Biochemist: The target is a DUF6678 family protein from Bacillaceae: MEDYKIKVQQAINERQLSSIMNNTKWRGLQSAVKEEFPITPSFQVKFLLDDFSIPEDFGEENWYSGDWEEGLEPFFAVEWIRVNLKYTSSKGLLLEPEVTDYTDEFIKLLKRLKIPFLKEDNTIRIYGYVRSTDIFS

The starting minibinder is: QEEEENVAFWTLEDLIEFFEDQFEEFMEEMEDDDDEDDQELYFQQLQRNFPILLQLYLKSQAAQQ

Computed backbone of the complex, before any changes:
């Protein structure tokens, strides 16, 4: 039975949310990250019916690769994701760490896929559902 | 500053394609679900989605100025 999917639809209607993604766009992003992006970035996903994102924070997860294969499914339940695109590596105990930033490349990918996004400090946020367009300039 | 670059560029064709994809997805769900209350949930969402998608399109057009 589709009890989970109906519960998601009920929550969407109760919160008066509108979907700004679809299966085509989520699958396109999933495929592009897996096949074209130079790294497999870590991300948080917040599902509509869950209280907390997965994971709840990035912590010291510079080497954590997000599960882009299954971690975004089901697409219809994804409220938002946050993608971490700055990665720090140690060059030695006494040296300043090296930072590699993939934000510009990820933004180029999002623009090609026509996916709306928010640039937040060190991360990119992508909403599956919104109440209004006010968060976009 | 970075927030001002957060609207993806959409053409009118992008808007139409996006909504057509959503419409087809919902029609498939309603075809598989005989419950009229469930079908009404999908219709309500579809009706709510289009004005928001149009607003995103308009904002993406304004952002190109």
């Amino acid at each position: 039975m589709e009890d989970y999917k109906i519960k998601v639809q009920q929550a969407i209607n109760e919160r008066q949310l509108s979907s700004i993604m679809n299966n085509t766009k989520w699958r396109g992003l999933q495929s592009a990250v897996k096949e074209e992006f130079p790294i497999t970035p870590s991300f948080q996903v917040k599902f509509l019916l869950d209280d907390f994102s997965i994971p709840e924070d990035f912590g010291e997860e510079n080497w954590y690769s997000g599960d882009w294969e299954e971690g975004l499914e089901p697409f219809f339940a994804v409220e938002w994701i946050r993608v971490n695109l700055k990665y720090t590596s140690s060059k030695g105990l006494l040296l300043e760490p090296e930072v590699t930033d993939y934000t510009d490349e990820f933004i180029k990918l999002l623009k090609r896929l026509k996916i709306p996004f928010l640039k937040e400090d060190n991360t990119i946020r992508i909403y599956g559902y919104v109440r209004s367009t006010d968060i976009f300039s | 500053q970075e927030e001002e670059e957060n609207v993806a560029f959409w053409t009118l064709e992008d808007l139409i394609e996006f909504f057509e994809d959503q419409f087809e997805e919902f029609m498939e769900e309603m075809e598989d679900d005989d419950d009229e209350d469930d079908q009404e949930l999908y219709f309500q969402q579809l009706q709510r989605n289009f004005p928001i998608l149009l607003q995103l399109y308009l904002k993406s057009q304004a952002a190109q100025q």

Structural biologist: All structures here are modeled, so every effect on binding is a prediction, not a measurement.

Biochemist: Does E4Q+V7E+A8F+I52Q in the binder raise, lower or preserve binding?

Structural biologist: It roughly preserves predicted binding, so the start remains the working design. In the binder's opening loop, E7 gives up valine's packing against target F136, while F8 moves from target K114 and I115 to P116 and F136, perhaps compensating. In helix 2, Q52 trades contact with target S132 for hydrogen bonds to T133.

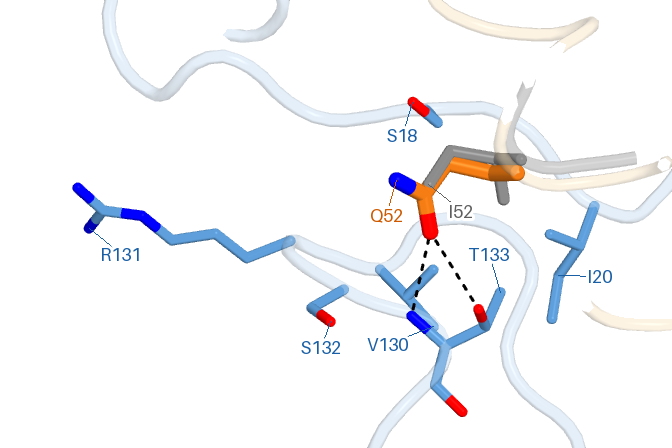
I52Q, with the old side chain gray, the new one orange and target residues, including S18, S132 and T133, blue. Here and below, any dashes link polar atoms that lie close in one sampled model; the text counts only contacts that most of the models share.

Biochemist: Where does D14T+Q45M land relative to the working design?

Structural biologist: Below it in the predictions, so it is dropped. In helix 1, T14 still touches target K114 but cannot form aspartate's salt bridge. In helix 2, M45 stays against target I12 but loses the hydrogen bond to Q9. Either polar loss could matter.

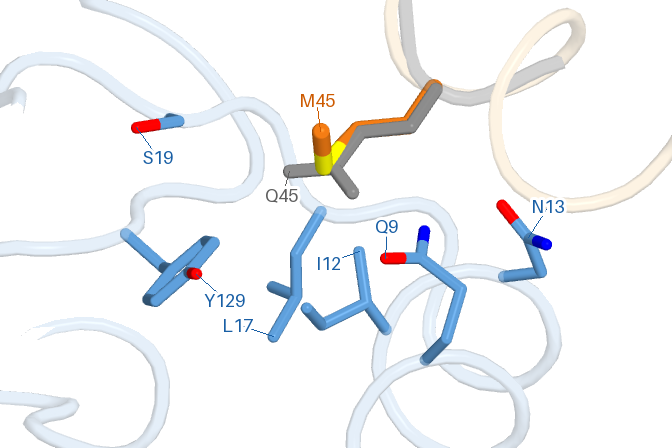
Q45M beside target Q9, I12 and N13.

Biochemist: True or false: D21N+E25D+D38M+R48Y makes a weaker binder.

Structural biologist: False; predicted binding barely shifts, and the working design stays. Y48 loses arginine's hydrogen bonds to target N13 and the L17 backbone. Gains may offset that: D25 adds a hydrogen bond to target N23, binder Q44 bonds to target N13, and N21 and M38 gain packing against target N22 and Q9, respectively.

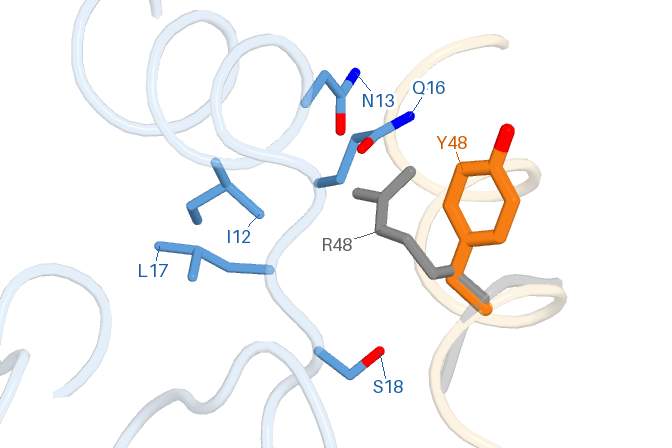
R48Y near target N13, Q16, L17 and S18.

Biochemist: Does E25D+Q45S compromise recognition of the target?

Structural biologist: No, predicted recognition improves, and this becomes the working design. D25 keeps its hydrogen bond to the backbone of target N23 and adds one to the side chain, suggesting the shorter acid fits better. S45 leaves target I12 but still bonds to Q9. Binder D21 also settles against target N22. Neither mutation can take the credit alone.

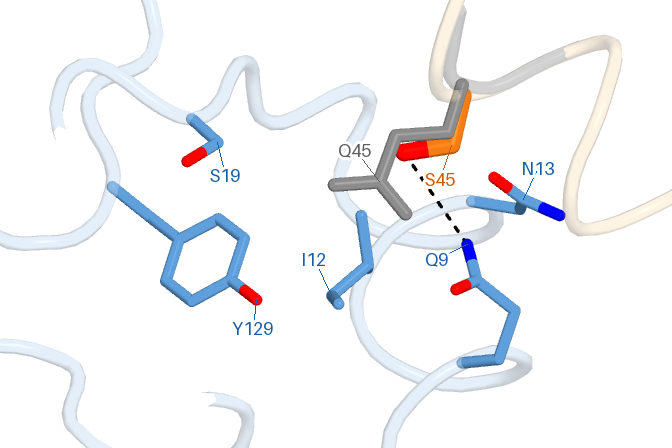
Q45S with target Q9, I12 and N13.

Biochemist: Does D21V+K59S raise, lower or preserve binding?

Structural biologist: It lowers predicted binding sharply and is discarded. V21 loses aspartate's contacts with the polar target residues N22 and T24. Binder K59 hydrogen-bonds to the target backbone at T133 and F136, which serine seems too short to reach. The binder shifts, and its D25 loses the bonds to target N23.

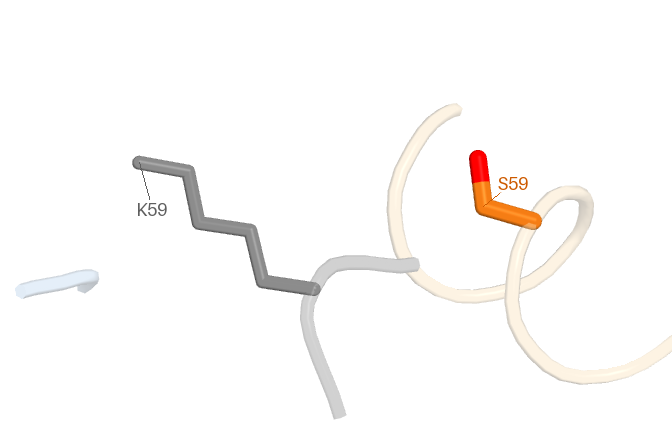
K59S, with the old binder laid onto the new pose and no target residue close enough to draw.

Biochemist: Where does F9Y+E29L land against the working design?

Structural biologist: On par, by prediction, and it is not kept. Binder position 9 bonds to target K114 through its backbone, which tyrosine does too. L29 still touches target K5 without glutamate's salt bridge, but binder D32 now pairs with that lysine, possibly covering the loss.

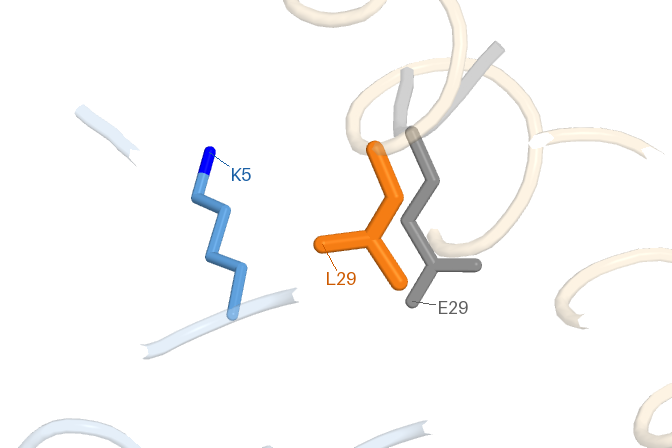
E29L next to target K5.

Biochemist: True or false: D21S+E29D weakens binding.

Structural biologist: True, it is predicted to be much weaker, so neither mutation stays. The binder sits differently: S21 leaves target N22 and T24 for K25 and K114, while D29 swaps the salt bridge with target K5 for a hydrogen bond to T24. Since the E29L design tolerates losing that bridge, position 21 is a plausible, unproven cause.

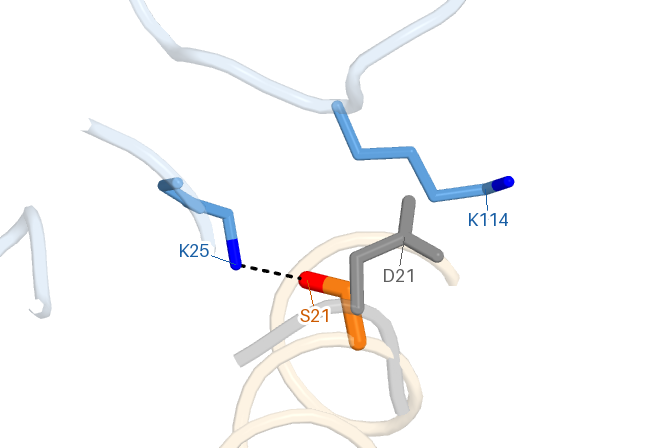
D21S near target K25 and K114, with the old binder laid onto the new pose.

Biochemist: Does F18Y+Y42R+S45E+R48Y compromise recognition?

Structural biologist: Yes, severely in the predictions, and it is set aside. In the working design, F18 lies against target I20, M21, N22 and K25, Y42 and S45 meet target Q9, and R48 bonds to target N13 and L17. The variant cannot be placed reliably, so there are no new contacts to explain the drop.

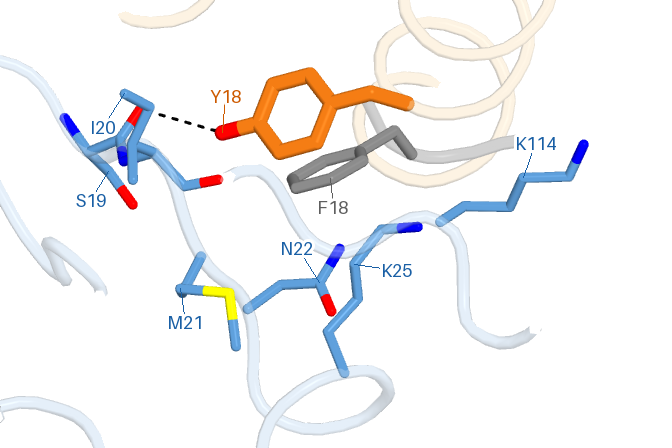
F18Y among target I20, M21, N22 and K25.

Biochemist: Does E5R+A8D+F18P+L56V raise, lower or preserve binding?

Structural biologist: It greatly lowers predicted binding and is rejected. Again no dependable binding arrangement emerges, so I can only infer. R5 reverses a charge that pairs with target K111, D8 puts an acid where alanine meets target K114 and I115, proline may distort helix 1, and V56 has less reach toward target I20 and F136.

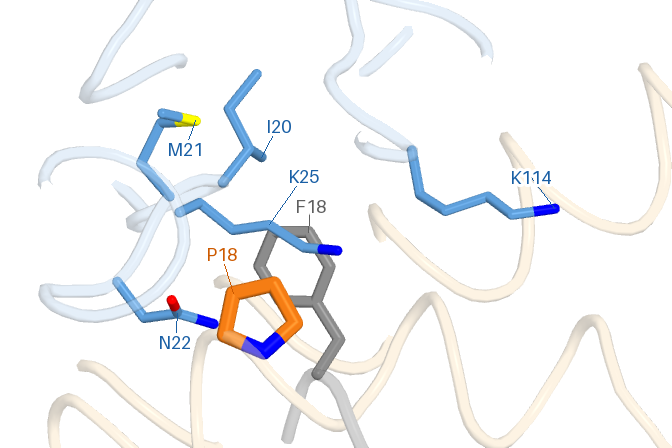
F18P near target I20, N22 and K25, with the variant laid onto the earlier design's pose.

Biochemist: Where does N6K+R48L land?

Structural biologist: Far below the working design in predicted binding, so it goes no further. K6 retains the backbone pairing with target F117. L48 still touches target Q16 but cannot supply arginine's hydrogen bonds to N13 and L17, and binder K59 loses its bond to target F136. Those losses may matter, although the earlier tie containing R48Y shows arginine is sometimes replaceable.

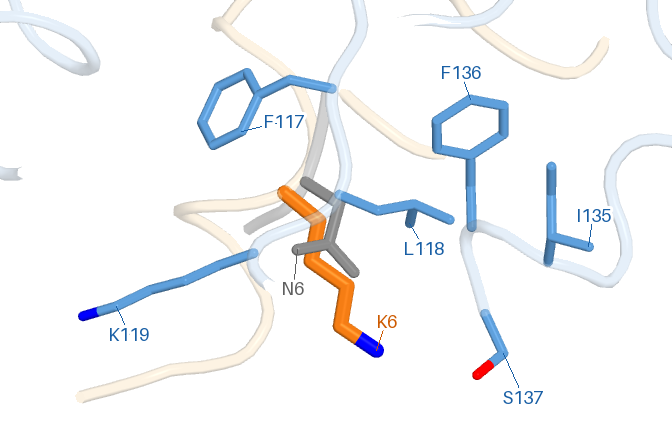
N6K beside target F117, L118 and F136.

Biochemist: True or false: I52N+K59F makes a weaker binder.

Structural biologist: True, far weaker by prediction, and it is dropped. N52 gains a hydrogen bond to target S18 but leaves S132. F59 rests against target T133, F136 and S137, yet its ring cannot donate lysine's hydrogen bonds. K59S loses them too, which suggests packing is no substitute here.

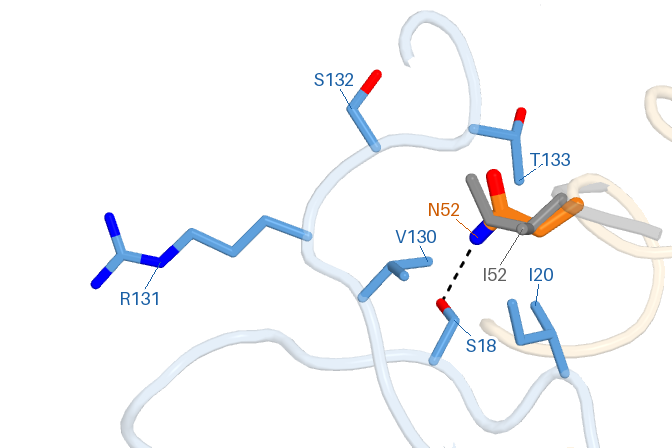
I52N with target S18, S132 and T133.

Biochemist: Does F9K+D32Y compromise recognition?

Structural biologist: Yes, predicted recognition suffers badly, so the working design stands. The binder takes a different pose, and K9 lacks the backbone bond to target K114. Binder position 32 has no lasting contact before or after. A positive charge near target K114 may be unwelcome, but the contacts do not establish that.

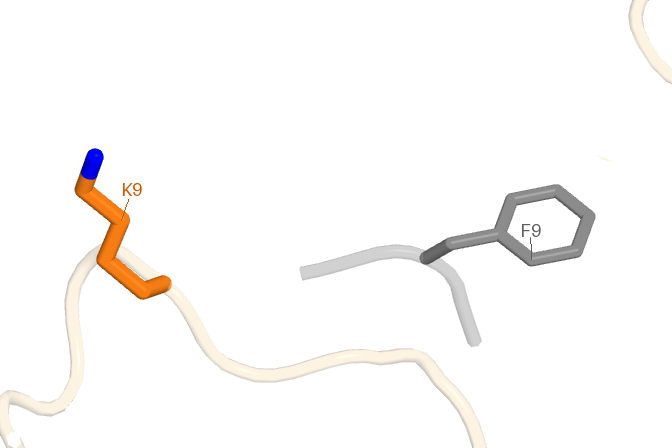
F9K, with the old binder laid onto the new pose and no target residue within drawing range.

Biochemist: Does D25G+Q55L raise, lower or preserve binding?

Structural biologist: It lowers predicted binding steeply and is not kept. G25 loses all contact with target N23, and glycine may also loosen helix 1, where F18 and D21 lose interactions with target N22. L55 still touches target T133 but cannot hydrogen-bond to it.

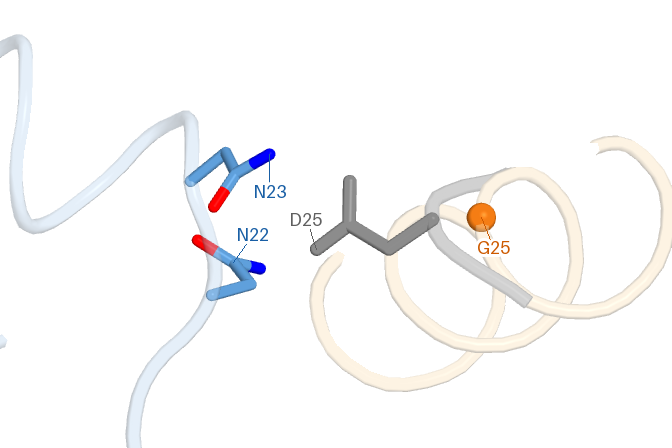
D25G beside target N22 and N23.

Biochemist: Where does D14N+R48H land relative to the working design?

Structural biologist: Far below it in the predictions, so it is discarded. Neutral N14 loses the salt bridge to target K114, as T14 does, hinting that the charge matters. H48 finds hydrogen bonds to target Q16 and S18 but gives up those that the longer arginine makes to N13 and L17.

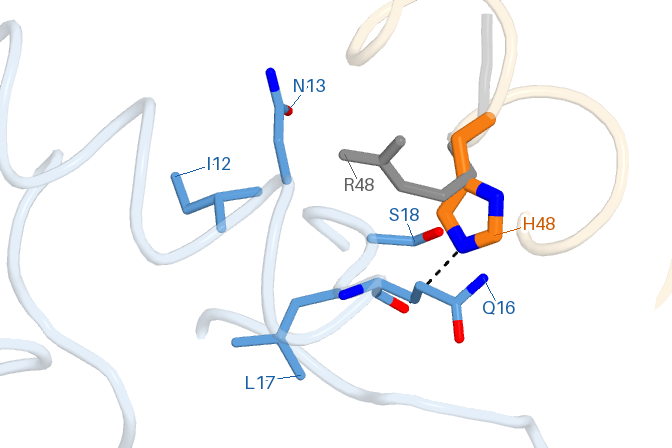
R48H among target N13, Q16, L17 and S18.

Biochemist: True or false: E5D+N6E+F18E+L56I weakens binding.

Structural biologist: False, it is predicted to bind more strongly and becomes the working design. E18 exchanges broad aromatic packing for a salt bridge with target K25. E6 keeps its backbone pairing with target F117 and adds contact with F136 and a hydrogen bond to the S137 backbone. I56 stays on target I20, trading T133 and F136 for P116. Together these apparently outweigh D5 losing the salt bridge to target K111, though no mutation is isolated.

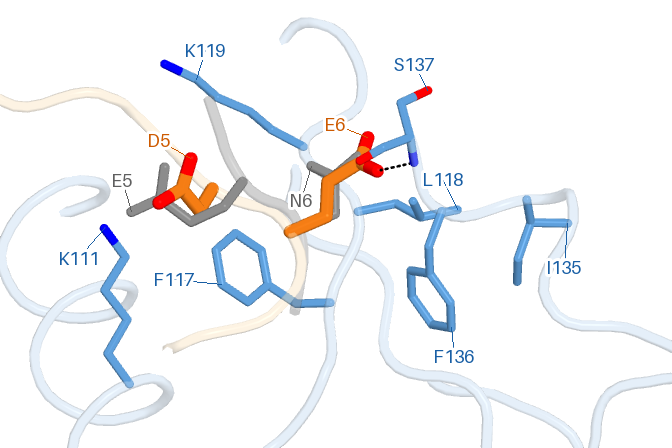
N6E and E5D with target K111, F117, F136 and S137.

Biochemist: Does E4Q+D33T+L41I+Q44L compromise recognition?

Structural biologist: Yes, the predicted loss is large, and it is rejected. The contacts explain little. Q4 removes a like-charge approach to target D104, T33 stays off the target, and position 44 only grazes target N13 either way. I41 keeps its backbone bond to target N13 but packs against Q9 instead, while binder Y42 leaves target K5.

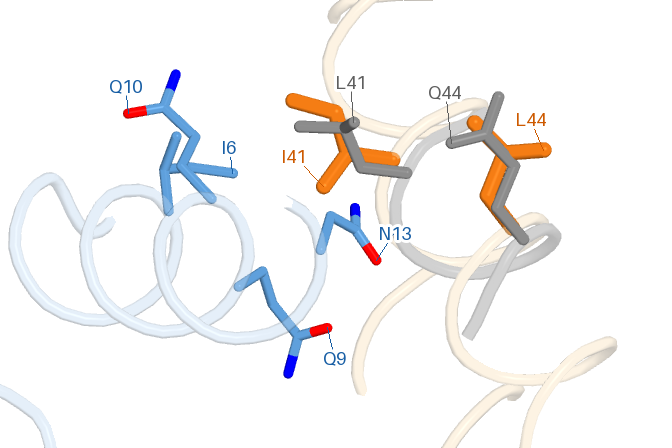
L41I and Q44L near target Q9, Q10 and N13.

Biochemist: Does E28Q+S45Y+R48K+I52V raise, lower or preserve binding?

Structural biologist: It lowers predicted binding greatly and is dropped. With no trustworthy pose, the cause is uncertain. Binder E28 only brushes target N23, but tyrosine may crowd the spot where S45 bonds to target Q9 and N13. K48 offers fewer hydrogen-bond donors than arginine, and V52 has less surface for target S18, S132 and T133.

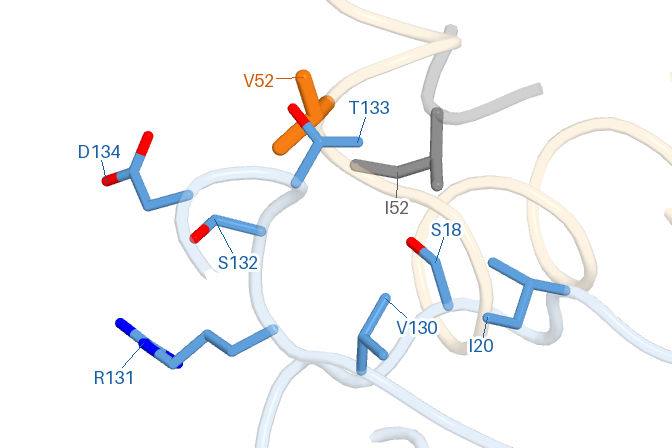
I52V near target S18, S132 and T133, with the variant laid onto the earlier design's pose.

Biochemist: Which design is best overall?

Structural biologist: The one carrying E5D+N6E+F18E+E25D+Q45S+L56I. It is predicted to bind far better than the start, with a confidently modeled interface: QEEEDEVAFWTLEDLIEEFEDQFEDFMEEMEDDDDEDDQELYFQSLQRNFPILLQIYLKSQAAQQ

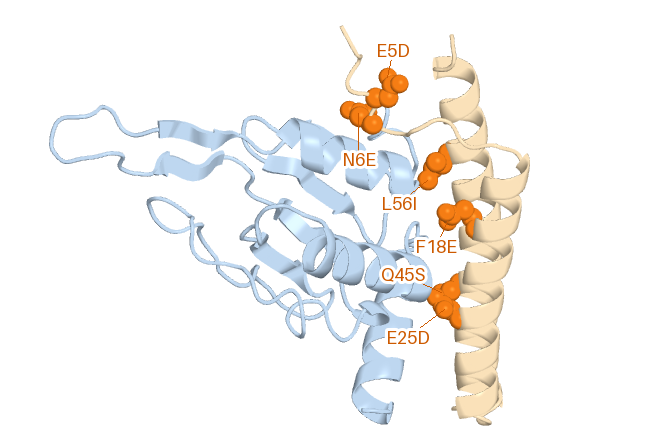
The final complex, with the target pale blue, the binder pale orange and side chains that differ from the start as orange spheres.

Biochemist: What does this target want from a binder?

Structural biologist: The predictions favor an acidic face on helix 1: D14 and E18 for target K114 and K25, and the short D21 and D25 for target N22 to T24. Binder E29 pairs with target K5, though that role looks transferable.

On helix 2 they favor a small polar residue at 45 for target Q9 and N13, and long hydrogen-bond donors: R48 for target N13 and L17, Q55 for target T133, and K59 for the target backbone at T133 and F136. Isoleucines at 52 and 56 supply packing around target S18 and I20. The opening loop holds target F117 and K114 through its backbone at 6 and 9, with glutamate favored at 6 and an aromatic at 9.

The predictions disfavor designs that neutralize binder D14, put valine or serine at 21, replace K59, place lysine at 9, or bring proline or glycine into helix 1. Most designs replacing R48 also fare poorly. Because the mutations come in groups, each of these preferences is an inference.